Mutating a minibinder against an archaeal RNA 2',3'-cyclic phosphodiesterase

The starting design is a 66-residue minibinder with three helices, set against the RNA 2',3'-cyclic phosphodiesterase of Candidatus Naiadarchaeales. All structures here are computer models, and every effect on binding is predicted from them rather than measured.

Target sequence: MRTFIAVELSEEQKNKLLELQQAIKKVGMQAKFVEKENIHITLKFLGEIEQKDLDIIKDSIEEAVQGIKSFQISIKGVGAFPSLARPRVIWADVEDGKDELIELANRIDEKVVLREFDKKPFSPHITVARLKTPKHIAALAEIERDYEEFEFGKITVSEVKIKESELTPKGPIYRDLIFFGLE

Starting binder: MSLEEKFKKKFDEMENNGKEPLEGYYEMEDLLEKIEKEGDKEVVNLAWYQLDEVADELITRGYFDF

Backbone model:
Amino acid sequence: MRTFIAVELSEEQKNKLLELQQAIKKVGMQAKFVEKENIHITLKFLGEIEQKDLDIIKDSIEEAVQGIKSFQISIKGVGAFPSLARPRVIWADVEDGKDELIELANRIDEKVVLREFDKKPFSPHITVARLKTPKHIAALAEIERDYEEFEFGKITVSEVKIKESELTPKGPIYRDLIFFGLE
Amino acid sequence: MSLEEKFKKKFDEMENNGKEPLEGYYEMEDLLEKIEKEGDKEVVNLAWYQLDEVADELITRGYFDF
């Protein structure tokens, strides 16, 4: 099963992110938009794992989150991958609580060792749209400017989830597998 | 090896090999452009979502600097 470790957003934040999607659509960008129920922040991708690996990962995450208190994050700002000049993915940023989220993700990464990659700092993001062709670059730059100070709201991060991802021709299907409470 | 098989092989390699992940992403992108010209709609759609998942992982790991 393909899996990842994630934190959820509030209903209010998701509704405001849907408004960003409408702004992207309105300027004529041809995008695939992330479904409301699929909007999240990924802390770590696990790739393809077996059930026996999931049991070990569960114990590792319980250890990783031990003693971490719930914390608040805010969602603000817009970016793109690989860049605003060549956008494939449009995402919203984390502003307040970013250091706490990075610490949480780093502790999970230290305890859950399944794959070895070149190390780079964890960068939290919320994917909202995906583009096949990088058109309307000026419109995206305008959206980035318009949303530079826009607040998508705040949430208290009080739990971490393991989620399953099934990739289909119609899109990803996500399922919640295991929940872990913060203090 | 077919284009679809090359793409699938590269996708599996990206899961298991962390070296030069942006280069790997662009290789998958090039293969997908070729597949899109010839491929079945469902094969193409699945391949796009696989590329999207690689992109999301690269963003999470900080590979989006400009």

The binder's third helix makes most of the contacts, running from the target's loop around Pro169 to a hydrophobic patch at Phe81, Val89 and Trp91. Acidic residues from all three helices pair with the target's arginines and lysines. Each variant is compared with the template, the best design so far, and mutations always refer to the binder.

Y25L changes a tyrosine in the second helix that rests against the target's Phe81. The predicted effect on binding is neutral, and the template stays. Leucine reaches the same ring, suggesting that this contact needs no aromatic partner.

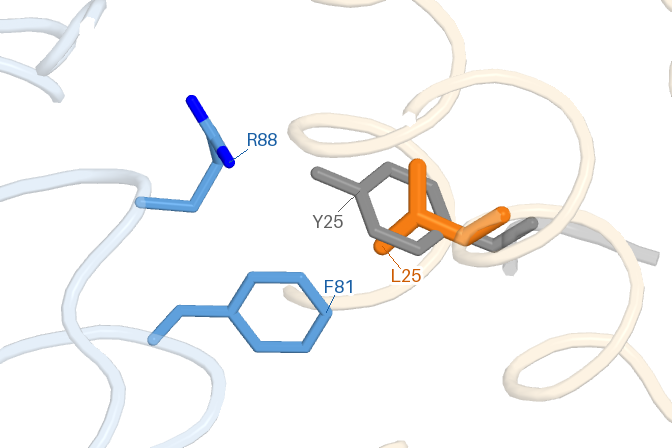
Y25L beside the target's Phe81 and Arg88, with the old side chain gray, the new one orange and target residues blue. In every panel, a dashed line is a polar contact in that particular model; only those that persist from model to model count as bonds in the text.

E20D shortens a loop glutamate that has no lasting contact with the target. The variant shows essentially unchanged predicted binding and is set aside. Aspartate keeps the charge and likewise finds no partner.

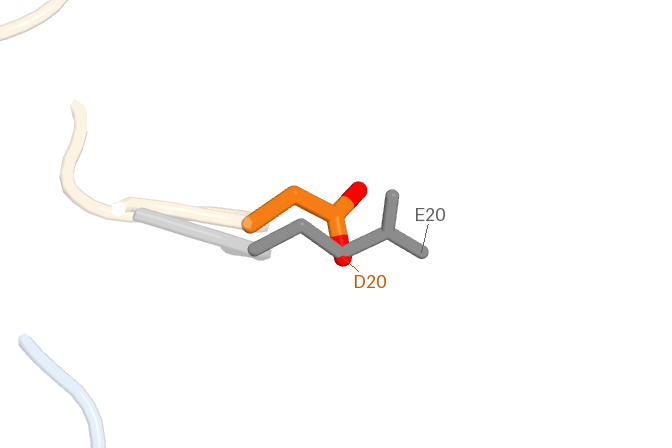
E20D, with no target residue near enough to draw.

In N16S+E42L+E53K, the original Asn16 grazes the target's Phe117, Glu42 lies against its Pro169, and Glu53 forms a salt bridge with its Arg2 while touching Leu167. With these mutations, the modelled complex appears far less stable than the template. No reliable binding arrangement emerges, so the new contacts are unknown. Placing lysine where an acid paired with arginine is a plausible cause, although the mutations are not separated.

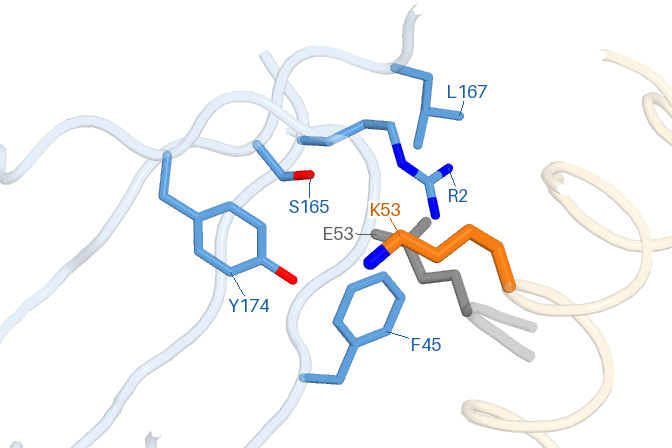
E53K near the target's Arg2, Phe45 and Leu167.

E20S+E42L+Y63R replaces the uninvolved Glu20, the Glu42 beside the target's Pro169, and Tyr63, which lies along the target's Lys120. Following these changes, the complex shows severely impaired predicted binding. Leu42 still meets Pro169, but Arg63 brings a positive charge close to Lys120, and the binder's Glu15 loses its bonds to Arg2 and Arg115. Repulsion may contribute, yet E42L is present in both this variant and the previous one and cannot be cleared.

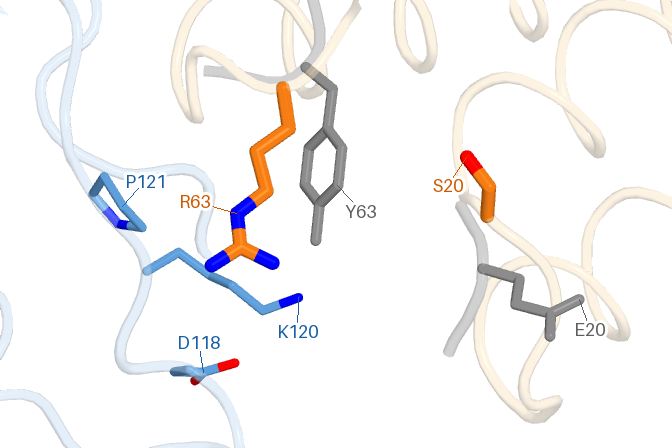
Y63R and E20S, with the target's Asp118, Lys120 and Pro121.

F11E alters a phenylalanine in the first helix that lightly touches the target's Arg2 and Leu167. Predicted affinity is lower than the template's. Glutamate only brushes Arg2, the binder's Glu15 loses its salt bridge to that arginine, and several binder residues gain contact with the target's Phe117. The ring may help hold the first helix in position, a job a charged side chain would do poorly.

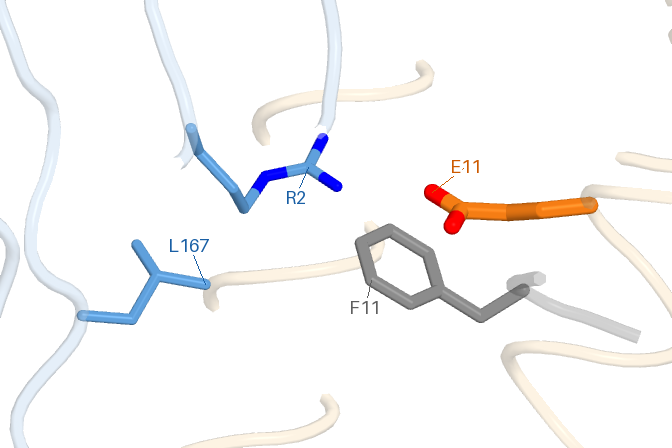
F11E beside the target's Arg2 and Leu167.

I59F enlarges an isoleucine nestled among the target's Phe81, Val89, Trp91 and His125. The computed verdict is neutral, leaving the template in place. Phenylalanine trades Val89 for Ser123, while the binder's Leu22 and Tyr25 lose touch with Phe81. The patch seems to accept a larger hydrophobic group at the expense of neighboring contacts.

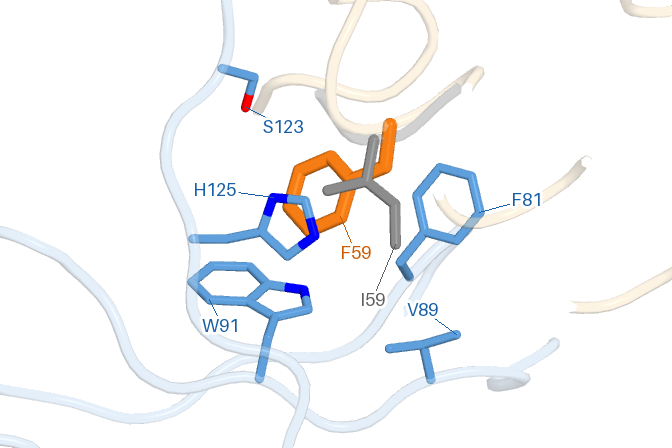
I59F among the target's Phe81, Val89, Trp91, Ser123 and His125.

N16K+D30E+Y63F changes Asn16 at the edge of the target's Phe117, Asp30 with no steady partner, and Tyr63 against the target's Lys120. This variant shows about the same predicted binding and is not retained. Lys16 skims Glu116 and Phe117, Glu30 stays uninvolved, and Phe63 preserves the Lys120 contact. The tyrosine hydroxyl therefore looks dispensable here.

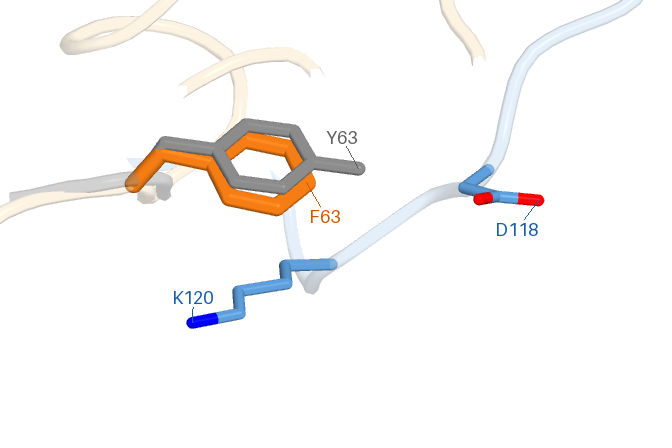
Y63F beside the target's Asp118 and Lys120.

D52E lengthens an aspartate that forms salt bridges with the target's Lys32 and Arg130, plus a backbone hydrogen bond to the latter. Carrying it, the modelled complex appears about as stable as the template, which stays. Glutamate still leans on Arg130 but loses those polar bonds. New contacts from the binder's Glu15 to the target's Gly47 and Glu48 may compensate.

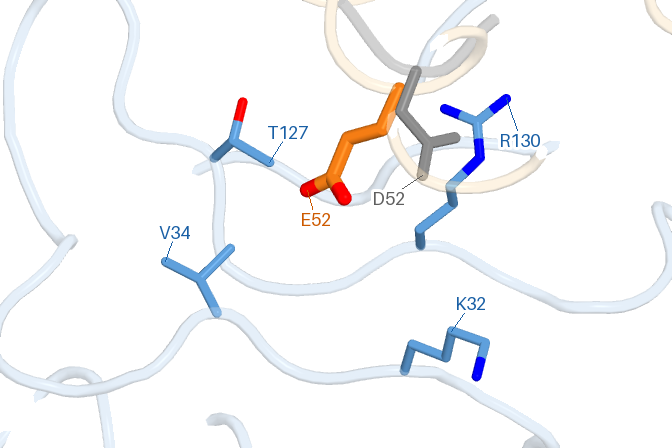
D52E near the target's Lys32, Thr127 and Arg130.

Y49W replaces a tyrosine that spreads across the target's Lys32 and the loop from Pro169 to Pro172. Predicted binding is essentially unchanged, and the mutation is left behind. Tryptophan keeps these contacts, reaches Arg130 and hydrogen bonds to the backbone of Pro169. Covering more of the target evidently need not improve a design.

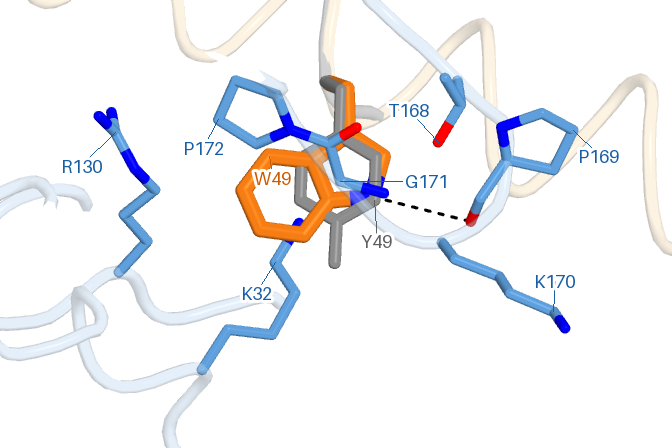
Y49W with the target's Lys32, Arg130 and the loop from Thr168 to Pro172.

Y49T puts a small polar side chain in place of that same tyrosine against the target's Lys32 and Pro169 loop. Predicted affinity is higher, and this variant becomes the template. Threonine touches Leu167 and Gly171 and hydrogen bonds to the backbone of Thr168, though the binder's Glu36 loses its salt bridge to Lys132. A short side chain may let the helix settle against the loop more comfortably than either aromatic does.

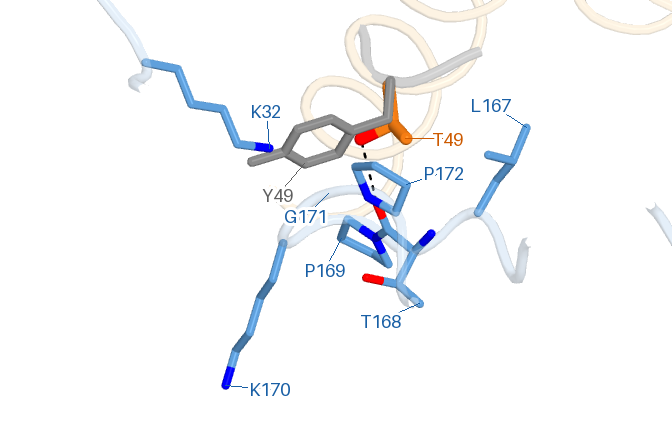
Y49T beside the target's Leu167, Thr168 and Gly171.

On the Y49T template, N45Q+Q50R+R61Y changes Asn45 against the target's Pro169, Gln50 at the fringe of its Leu167, and Arg61 against its Phe117. The combination is computed to be neutral for binding and is not adopted. Gln45 and Arg50 keep the old contacts, while Tyr61 adds Lys119 and hydrogen bonds to the backbones of Phe45 and Lys120. The binder's Tyr63 loses its hydrogen bond to Asp118 and Tyr26 leaves Arg86, which may offset the gains.

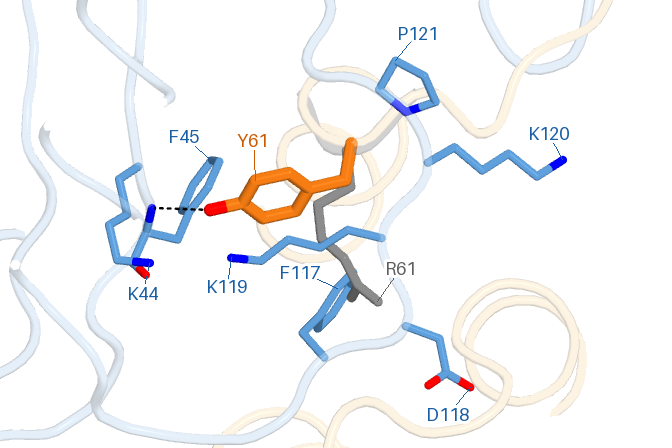
R61Y with the target's Phe45, Phe117, Lys119 and Lys120.

In E15D+N16K+Q50M, the original Glu15 pairs with the target's Arg2 and makes a backbone hydrogen bond to its Arg115, while Asn16 and Gln50 merely brush its Phe117 and Leu167. The variant shows better predicted binding, and all three mutations join Y49T in the template. Asp15 keeps the earlier bonds and adds a salt bridge to Arg115 and a hydrogen bond to the backbone of Glu48. The binder's Phe11 also settles on Arg2, whereas Lys16 and Met50 remain peripheral. The shorter acid may fit better between the arginines, but its contribution is not isolated.

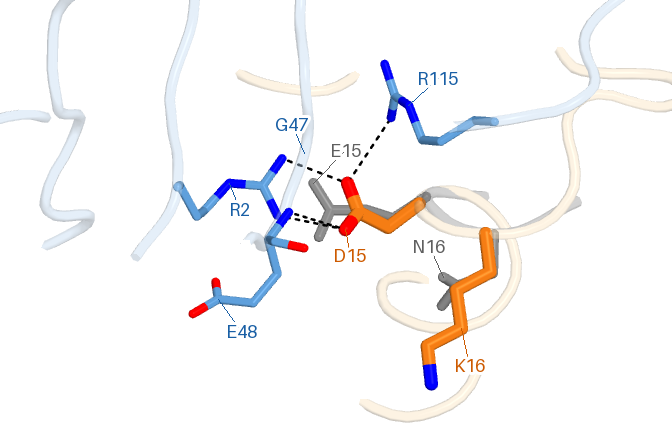
E15D and N16K, with the target's Arg2, Gly47, Glu48 and Arg115.

E29D+L46V+F64V shrinks Glu29, paired with the target's Arg86 and Arg88; Leu46, against its Thr168 and Pro169; and Phe64, against its Trp91 and Ser123. With these changes, the modelled complex appears less stable than the template. Asp29 preserves both salt bridges, but Val46 loses Thr168, Val64 loses Ser123, and the binder's Asp65 gives up a backbone hydrogen bond to Pro82. Looser packing could explain the decline, without singling out one mutation.

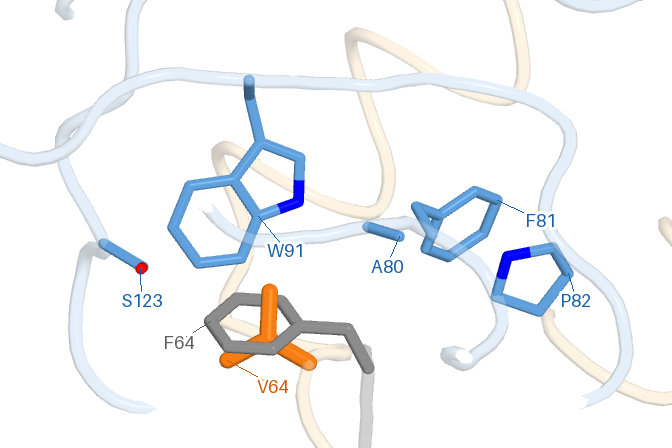
F64V near the target's Phe81, Pro82, Trp91 and Ser123.

E29R+D52E+D56T alters three acids: Glu29 pairs with the target's Arg86 and Arg88, Asp52 and Asp56 pair with its Arg130, and Asp56 also hydrogen bonds to its Thr127. Following these mutations, the complex shows impaired predicted binding. Arg29 now faces the like charge of Arg88. Glu52 pairs with Lys32 and Thr56 hydrogen bonds to Arg130, leaving that arginine without either salt bridge. Since D52E alone was tolerated on the earlier template, the charge changes at 29 and 56 are the likelier causes.

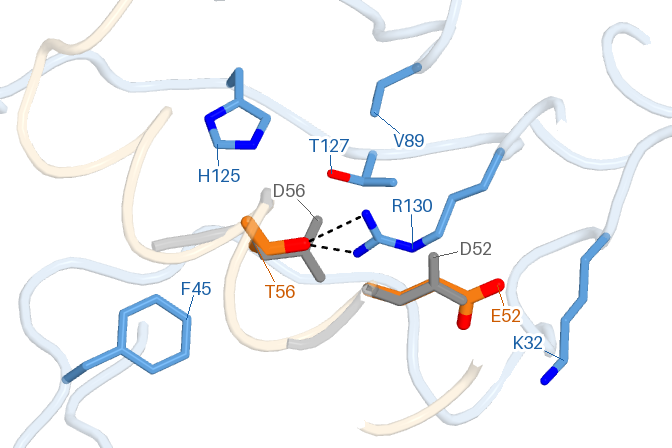
D56T and D52E with the target's Lys32, Phe45, Thr127 and Arg130.

E42D+F64K+D65E changes Glu42, now only grazing the target's Pro169; Phe64, against its Trp91 and Ser123; and Asp65, whose backbone bonds to that of its Pro82. Predicted affinity is similar to that of the template, which stays. Asp42 rests on Pro169, while Lys64 and Glu65 make only glancing contacts. The tolerance suggests that the ring at 64 is not essential.

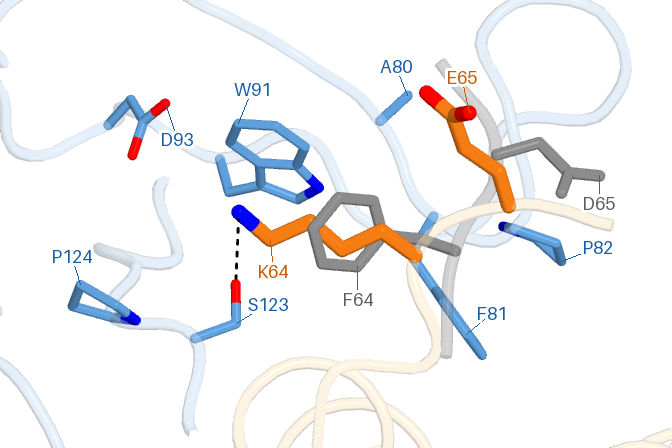
F64K and D65E near the target's Phe81, Pro82, Trp91 and Ser123.

D65E alone lengthens the aspartate whose backbone bonds to the target's Pro82. It is predicted to be neutral for binding and is not kept. The bond survives, as is reasonable for an interaction made by the main chain.

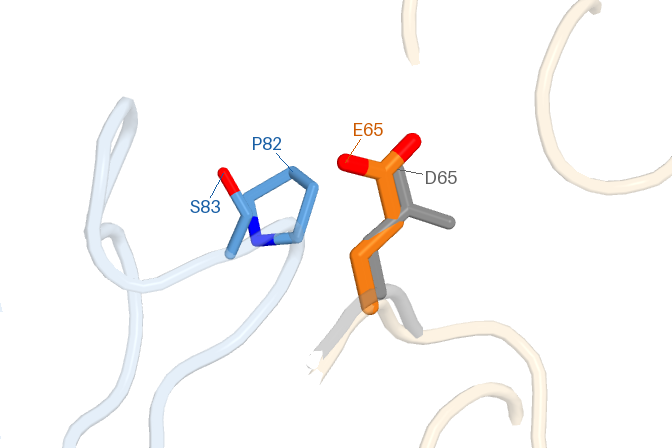
D65E beside the target's Pro82 and Ser83.

N45I+Y63Q+F64Q replaces Asn45 against the target's Pro169, Tyr63, which bonds to its Asp118 and lies along its Lys120, and Phe64 against its Trp91 and Ser123. The variant shows far poorer predicted binding. Ile45 keeps its contact, but both glutamines leave the old partners for Phe81, which Gln63 scarcely reaches. Because position 64 tolerated lysine in another combination, losing the ring at 63, or both rings together, is a plausible cause, though N45I may contribute.

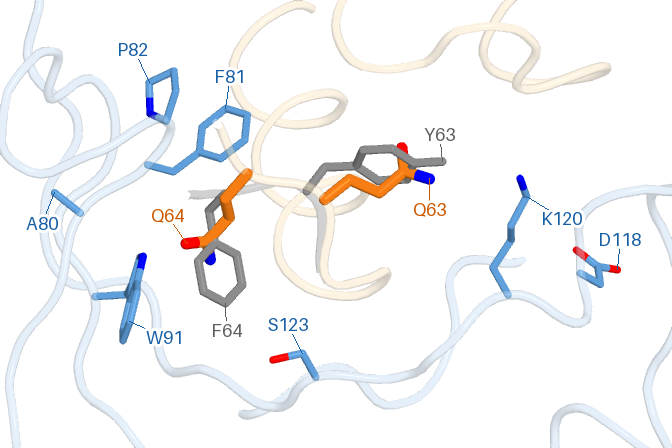
F64Q and Y63Q with the target's Phe81, Trp91, Asp118 and Lys120.

The best design overall is E15D+N16K+Y49T+Q50M, which has a confidently modelled interface and better predicted binding than the starting design.

Final binder: MSLEEKFKKKFDEMDKNGKEPLEGYYEMEDLLEKIEKEGDKEVVNLAWTMLDEVADELITRGYFDF

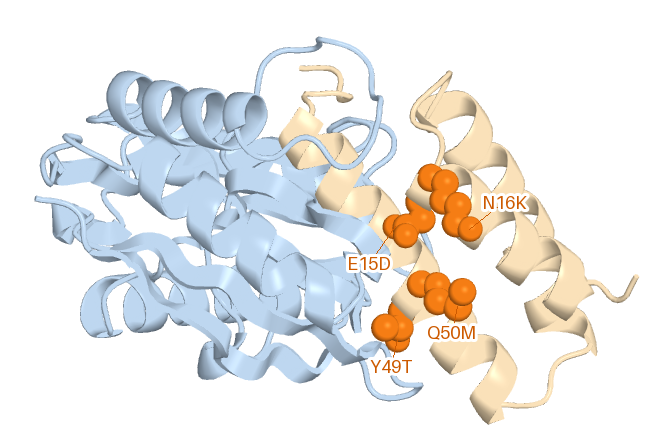
The final complex, with the target pale blue, the binder pale orange and the side chains that differ from the start as orange spheres.

The predictions favor a binder that meets this target's positive charges with acids: position 15 facing Arg2 and Arg115, 29 facing Arg86 and Arg88, 52 and 56 facing Arg130, 53 facing Arg2, and 57 facing Arg115. At 15, the best design uses aspartate. Positive residues at 29, 53 and 63 are best avoided, although each was tested only alongside other mutations.

They also favor hydrophobic cover for the target's Phe81 patch, supplied by binder positions 22, 25, 55, 58 and 59, with some freedom in size at 25 and 59. Phe11 is preferred to an acid, and an aromatic ring at 63 is the safer partner for the target's Lys120, while 20, 64 and 65 look more permissive. Beside the target's Thr168 loop, the predictions favor a small threonine at 49 that can bond to the backbone over a large ring that touches more residues.